The target was a protein from Metakinetoplastina that contains a double-stranded DNA-binding domain, and the sequence used may represent just one domain. Its binding site was a largely helical surface with an adjoining loop.

Target sequence: MSRVPISEEQAQQMLMKQQAQQDRVDAMNEQREGLLRAFVTAEGRERLKRIEQVKVERAQAVESYIIQSVRQGKLQPPVTDETVREILSQLASQGVEAKSSITFARKRMDDDW

The binder was a nanobody, starting from this sequence: EVQLVESGGGVVQPGGSLRLSCAASGFTISSYNMEWVRQAPGKGPEWVSSIFRSGRLKLYADSVKGRFTISRDNSKNTLYLQMNSLRPEDTALYYCARGKISLYGSDGDDFDYSSQGTLVTVSS

Co-folded model of the target and the binder:
């Protein structure tokens, strides 16, 4: 009948766990931002920030592609604004074709953002 | 159906030249980043060169810079790799690939379709 109410200890543990998860997310975001500052010009980063305000998943995909490509030696820092635009253009082209070919949500990225 | 069919491989002496072609069907090559990849016997794949959608941004592996030139002819829907000053270490199976940007980042390849490959052998 009566469910045991959340004790002060249980509530504190939930808050600490929630804070620990947030700290991990913050650390990952700081690492990613540091890599982008190291690899991408200020103008390129500004473009990505503008895209992030409208289509966060697109901005994140471009950022991940850049980081991976630099680590693989495909792109040489500094990655310029022109290069960022080229990558964005490619991703937009993929999105159009992906929509036309996967109306039934078959894409590898079905874990939709 | 997306298909990539390459040609132009063969045997050449060191210092010689070859031009590889990669004819695309089922898609427009100017809508994608296109790449050349090679695989030497007993080794993993090695990225060689990329050309971006606009055709203005072209990238090369350090090992081929100054000797190889990537290009394409949009009217023929065909990608090219001009290989000059060939060396024995350029011996490999060469194939072209259509570039892909993954929304999840690190899982899988940087391309979604590739050709079967054409053998280039550089030997005296």
């Amino acid at each position: 009948m009566s469910r045991v109410p959340i004790s002060e200890e249980q509530a504190q543990q939930m808050l600490m766990k929630q804070q620990a998860q947030q700290d991990r997310v913050d650390a990952m975001n700081e690492q990613r931002e540091g890599l982008l500052r190291a690899f991408v010009t200020a103008e390129g980063r500004e473009r990505l920030k503008r895209i992030e305000q409208v289509k966060v998943e697109r901005a994140q995909a471009v950022e991940s592609y850049i980081i991976q490509s630099v680590r693989q030696g495909k792109l040489q820092p500094p990655v310029t604004d022109e290069t960022v635009r080229e990558i964005l253009s490619q991703l937009a082209s993929q999105g159009v074709e992906a929509k036309s070919s996967i109306t039934f949500a078959r894409k590898r990225m079905d874990d939709d953002w | 159906e997306v298909q990539l069919v390459e040609s132009g491989g063969g045997v050449v002496q060191p210092g010689g030249s070859l031009r590889l072609s990669c004819a695309a069907s089922g898609f427009t090559i100017s809508s994608y980043n296109m790449e050349w990849v090679r695989q030497a016997p007993g080794k993993g794949p090695e990225w060689v060169s990329s050309i971006f959608r606009s055709g203005r941004l072209k990238l090369y592996a350090d090992s081929v810079k100054g000797r190889f030139t990537i290009s394409r002819d949009n009217s023929k829907n065909t990608l090219y790799l001009q290989m000059n000053s060939l060396r024995p270490e350029d011996t490999a199976l060469y194939y072209c690939a259509r570039g892909k940007i993954s929304l999840y980042g690190s899982d899988g390849d940087d391309f979604d379709y590739s050709s079967q490959g054409t053998l280039v052998t550089v030997s005296s």

Residues are numbered sequentially along each chain, not by an antibody scheme. At the start, binder F52, R53 and I101 lay along the target helix carrying E86, Q90 and Q94, while binder E35, W47 and L59 met the target loop at K74 and L75. All structures and binding changes described here were computed, not observed. Each variant was compared with the parent sequence, the best design up to that point.

In I101F+S102F+Y104F+G105N, the main contact replaced was binder I101, which rested against target Y65, I87, Q90 and L91. The model predicted a large loss and could not place the binder reliably. Three phenylalanines may have crowded this binder loop.

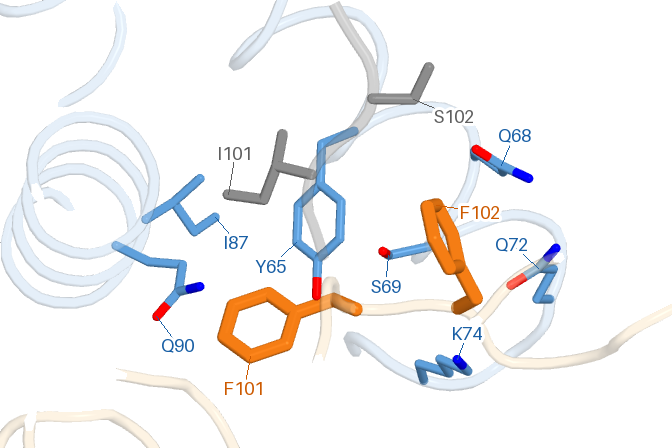
I101F and S102F overlaid on the parent pose near target Y65, I87 and Q90, with old side chains gray, new ones orange and target residues blue. The close-ups each come from a single predicted structure, whose polar contacts are dashed; the text follows the consensus of the predictions, so the two can differ.

S54E+G99A altered two hydrogen-bonding residues: S54 bonded to target E86, and the G99 backbone to target Q90. Predicted binding was greatly reduced, with no dependable pose. Repulsion between the new glutamate and E86 is one possible cause.

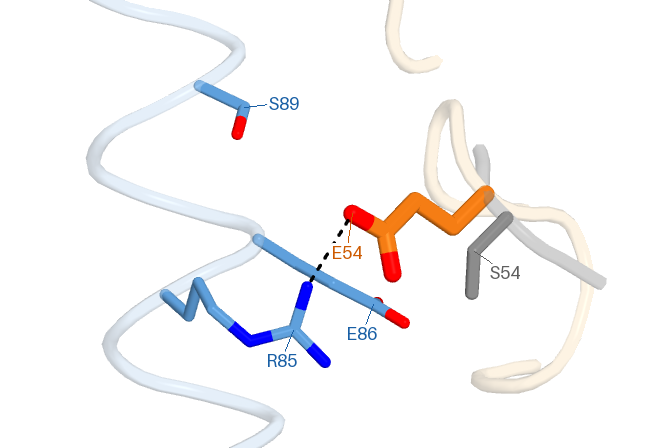
S54E beside target R85, E86 and S89.

S54R+R98L+L103Y+D107N replaced the same serine and three residues with little or no target contact. The variant was far less likely to bind, by the model. No clear complex emerged to show which substitution mattered.

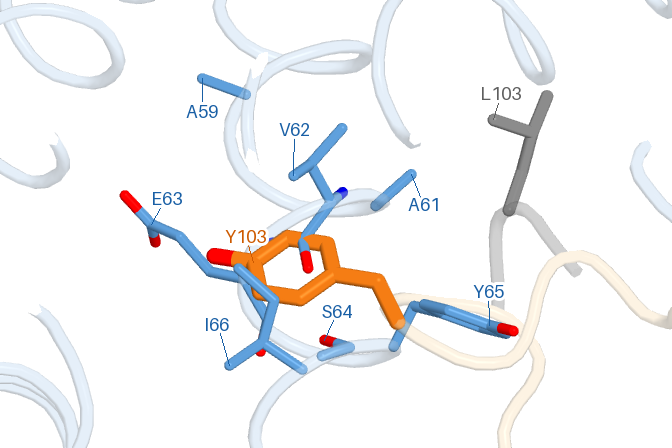
L103Y overlaid on the parent pose near target A61 and Y65.

R53K+S54K put lysines in place of that serine and of R53, which lay against target S89, Q90 and S93. The pair was predicted to be highly deleterious. The pose became uncertain, suggesting that added positive charge near target E86 was not enough to secure it.

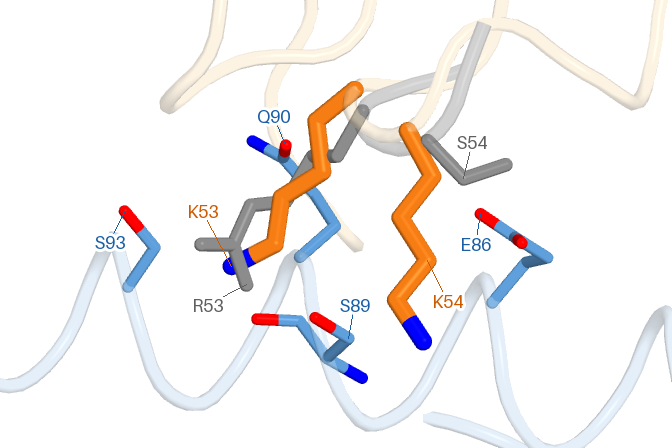
R53K and S54K overlaid on the parent pose near target E86, S89 and S93.

S31R+R53A removed the R53 side chain and lengthened S31, whose backbone bonded to target S93. Predicted binding improved, and this became the parent sequence. R31 added a salt bridge to target E97, and the A53 backbone bonded to Q90. Binder F52 shifted its contacts from E86 to Y65 and Q90, although binder G99 and D110 lost their links to the target. The new charge pair, the room left by alanine, or both may have helped.

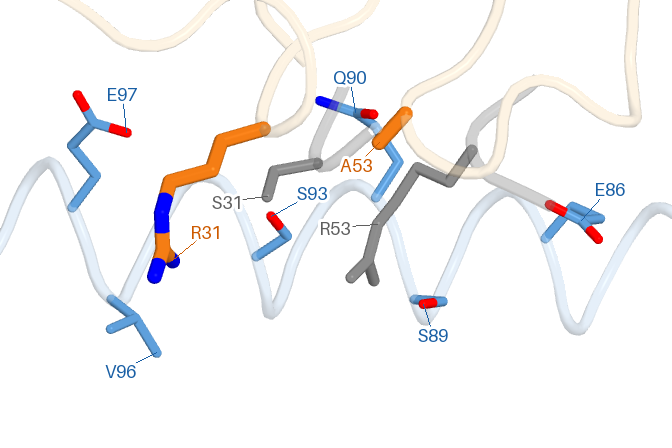
R53A and S31R with target S89, Q90, S93 and E97.

R31S+Y32S+S54K+R56G reverted R31 and replaced S54 along with Y32, which touched target Q94 and E97, and R56, which paired with target E82 and E86. A large predicted loss followed. No convincing pose remained, plausibly because several polar links were removed together.

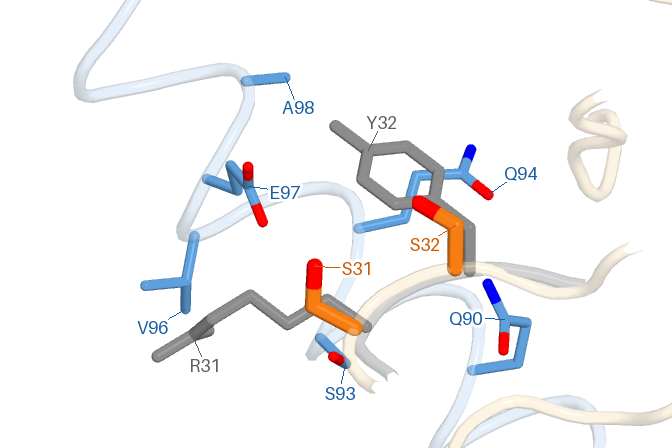
R31S and Y32S overlaid on the parent pose near target S93, Q94 and E97.

R31I+R56Y exchanged those two salt-bridging arginines for uncharged residues. It was predicted to be very harmful. I31 merely leaned on target E97 and Y56 found no lasting partner, suggesting that at least one arginine mattered on this acidic surface.

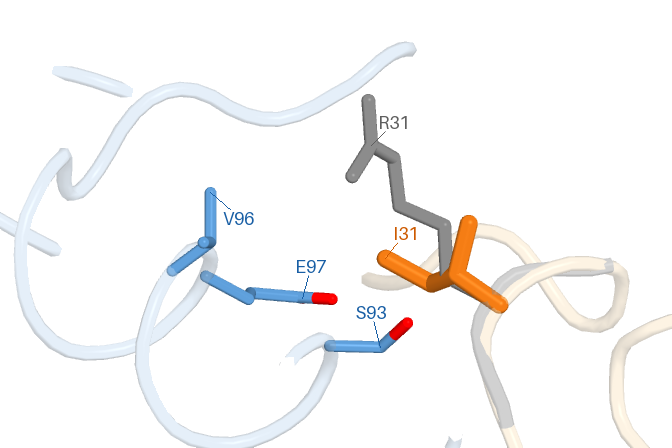
R31I beside target S93, V96 and E97.

N33L replaced an asparagine that hydrogen-bonded to target Y65 and, through its backbone, to Q90. The substitution was predicted to be beneficial and was carried forward. Leucine gave up both bonds but stayed against Q90. A nonpolar side chain may be cheaper to bury here than an amide, which must shed its water.

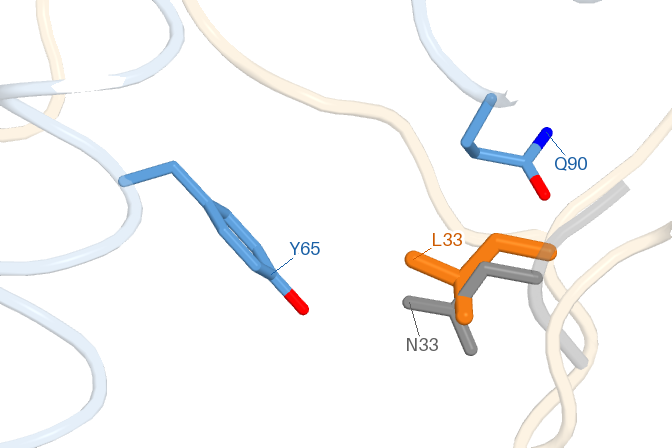
N33L with target Y65 and Q90.

L59T+D110S shortened L59, which rested on target L75, and neutralized D110, which grazed target Q68 and K74. Predicted binding fell sharply. S110 gained a hydrogen bond to K74, but T59 hardly reached L75, and several binder residues lost their hold on Q90. Weaker hydrophobic packing at the target loop is a likely contributor.

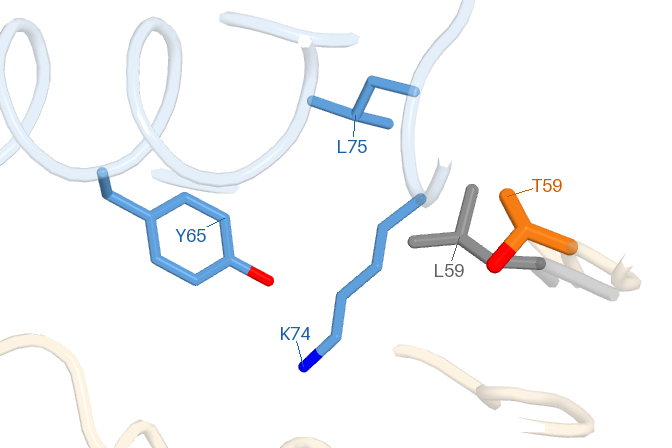
L59T beside target K74 and L75.

L59D+S102I+G108H+D110I changed those two positions again, plus S102, which brushed target A61, and G108, which had no stable contact. By the model, this variant was much less likely to bind, and its placement was unresolved. Aspartate would be a poor partner for target L75.

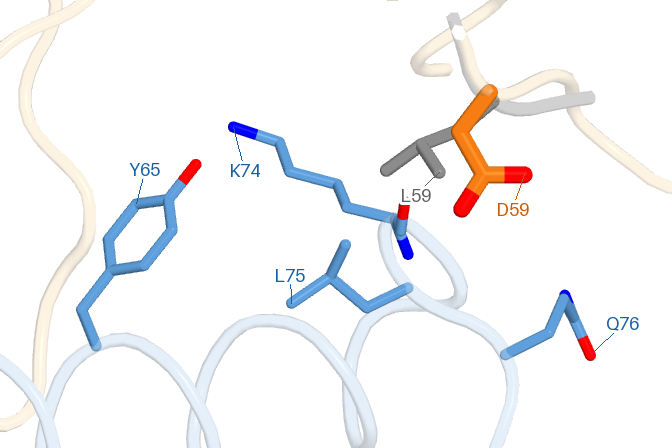
L59D near target K74, L75 and Q76.

In A53K+R56G+G105L+G108E, the chief contacts involved were the A53 backbone bond to target Q90 and the R56 salt bridge to E86. The result was a predicted loss. In a shifted pose, K53 reached target S89 and S93 and L105 met S64, but these additions apparently did not offset the missing salt bridge.

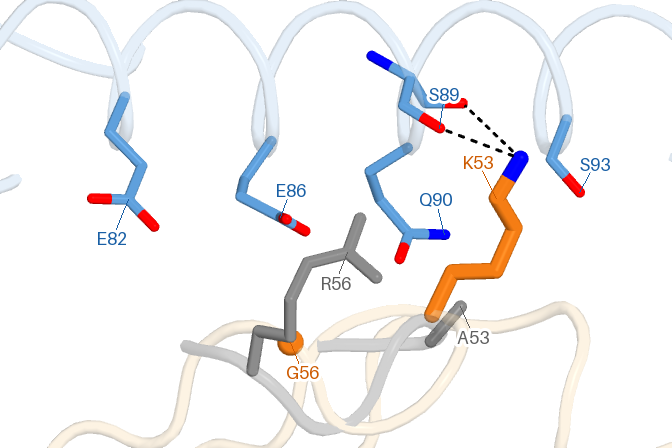
A53K and R56G with target E86, S89, Q90 and S93.

S54K+K100Q+L103V+D112Y replaced the serine bonded to target E86, a lysine grazing Q94, a leucine skimming E57 and A61, and an aspartate without a steady partner. The combination gave a predicted gain and became the parent sequence. Q100 settled against target Q94, while K54 lost the E86 bond, V103 remained peripheral and Y112 stayed unengaged. These contacts do not readily explain the gain, but S54K, present in two earlier losses, was evidently tolerable here.

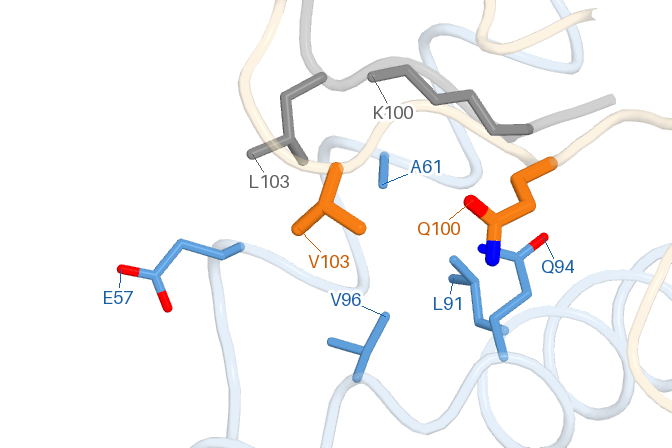
L103V and K100Q with target E57, A61, L91 and Q94.

R31S alone removed an arginine that now bonded to the backbone of target S93 and, through its own backbone, to Q90. Predicted binding was essentially unchanged, and the parent sequence was retained. Serine preserved the Q90 bond, so the long side chain appeared dispensable in this background.

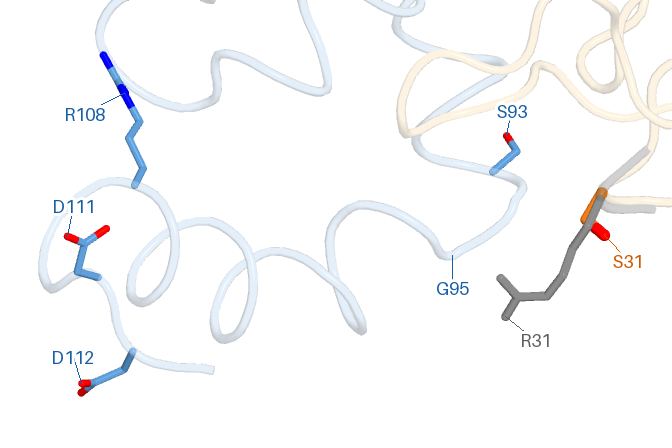
R31S near target S93 and G95.

Q100N shortened the glutamine lying against target Q94 by one methylene. It was predicted to be deleterious. Asparagine hydrogen-bonded to Q94 and the pose moved, perhaps because the shorter chain could not pack in the same way.

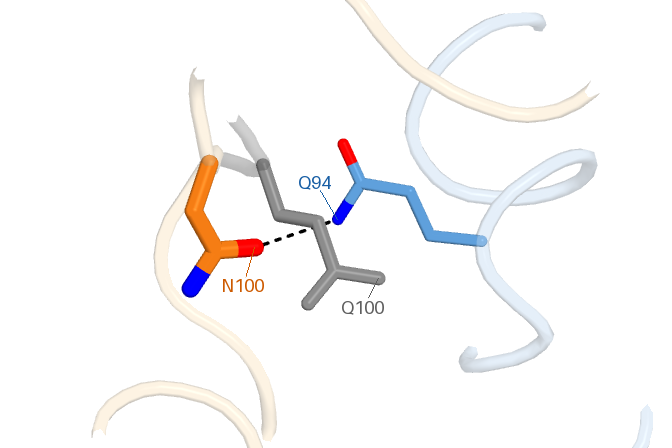
Q100N beside target Q94.

Q100K returned lysine to the same contact. This was predicted to be neutral, and Q100 was kept. Lysine also lay against target Q94, suggesting that length mattered more than charge and that K100Q did not by itself explain the earlier gain.

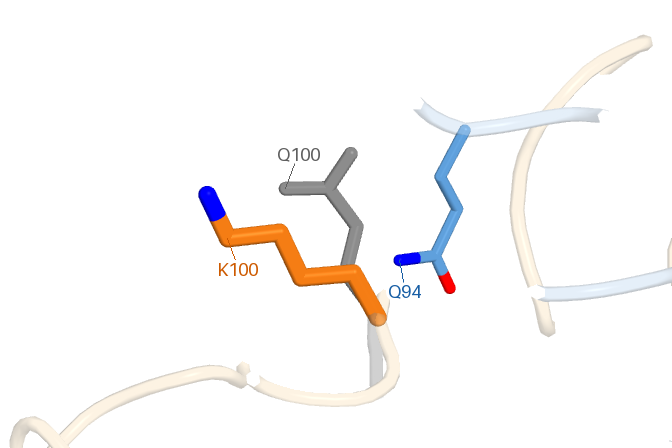
Q100K beside target Q94.

R31S+I101F combined the serine substitution with enlargement of I101, which nestled among target Y65, Q90 and L91 and made a backbone bond to Q94. Predicted binding was reduced. F101 kept those packing partners and reached V96, but the pose shifted, and both its Q94 bond and the packing of binder Q100 were lost. Since R31S alone appeared harmless, the bulky ring was the probable cause.

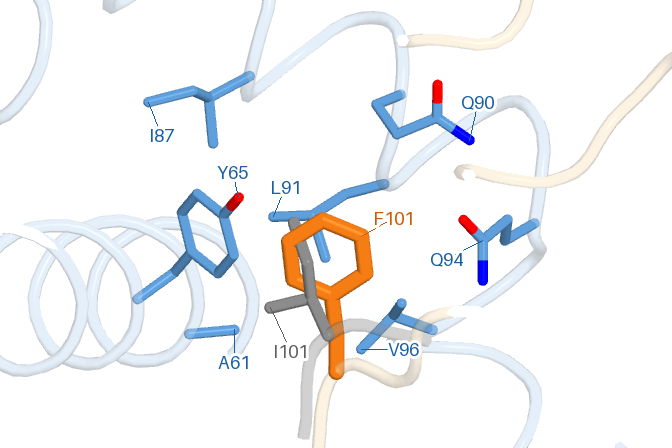
I101F among target Y65, Q90, L91, Q94 and V96.

Y32N+E35Y+F52S+R98Y replaced two marginal residues along with E35, salt-bridged to target K74, and F52, seated against target Y65, E86, I87 and Q90. The predicted loss was large, leaving no trustworthy pose. Removing a charge pair and a central aromatic ring together could account for it.

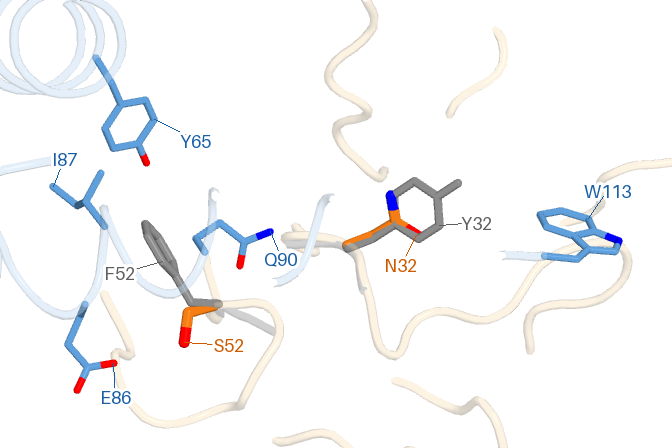
F52S and Y32N overlaid on the parent pose near target Y65, E86, I87 and Q90.

R31S+L33N+I101F+V103L added two reversions to the R31S+I101F pair, at residues that only lightly touched the target: L33 near Q90, and V103 near E57, A61 and L91. It was predicted to be severely harmful, and no settled complex was found. The steeper decline was consistent with the earlier preference for leucine at 33, although V103L may have contributed.

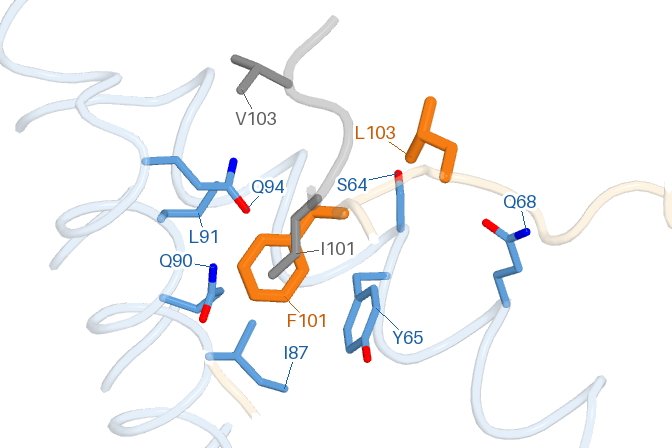
I101F and V103L overlaid on the parent pose near target Y65, Q90 and L91.

The best design overall carried S31R+N33L+R53A+S54K+K100Q+L103V+D112Y. By the model, it was far more likely to bind than the starting nanobody, and its interface was predicted with confidence.

Final sequence: EVQLVESGGGVVQPGGSLRLSCAASGFTISRYLMEWVRQAPGKGPEWVSSIFAKGRLKLYADSVKGRFTISRDNSKNTLYLQMNSLRPEDTALYYCARGQISVYGSDGDDFYYSSQGTLVTVSS

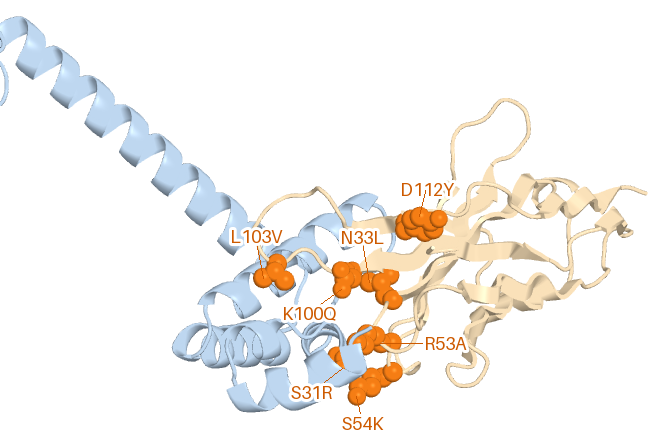
The final complex, with the target pale blue, the binder pale orange and side chains that differ from the start as orange spheres.

The predictions favored a binder with a hydrophobic center, in which F52 and I101 together covered target Y65, I87, Q90 and L91. Leucine was preferred to asparagine at binder position 33, and a long side chain at 100, either glutamine or lysine, suited target Q94. Around this center, binder R56 paired with target E86 alongside binder L57, binder E35 and W47 held target K74, and binder L59 covered target L75. Binder positions 31 and 53 bonded to target Q90 through their backbones, with arginine or serine acceptable at 31 and alanine present at 53.

The predictions disfavored phenylalanine at 101 and the shorter asparagine at 100. They also went against every variant that removed the charge at 35 or 56, the ring at 52 or the leucine at 59, although those substitutions were tested only in combination with others.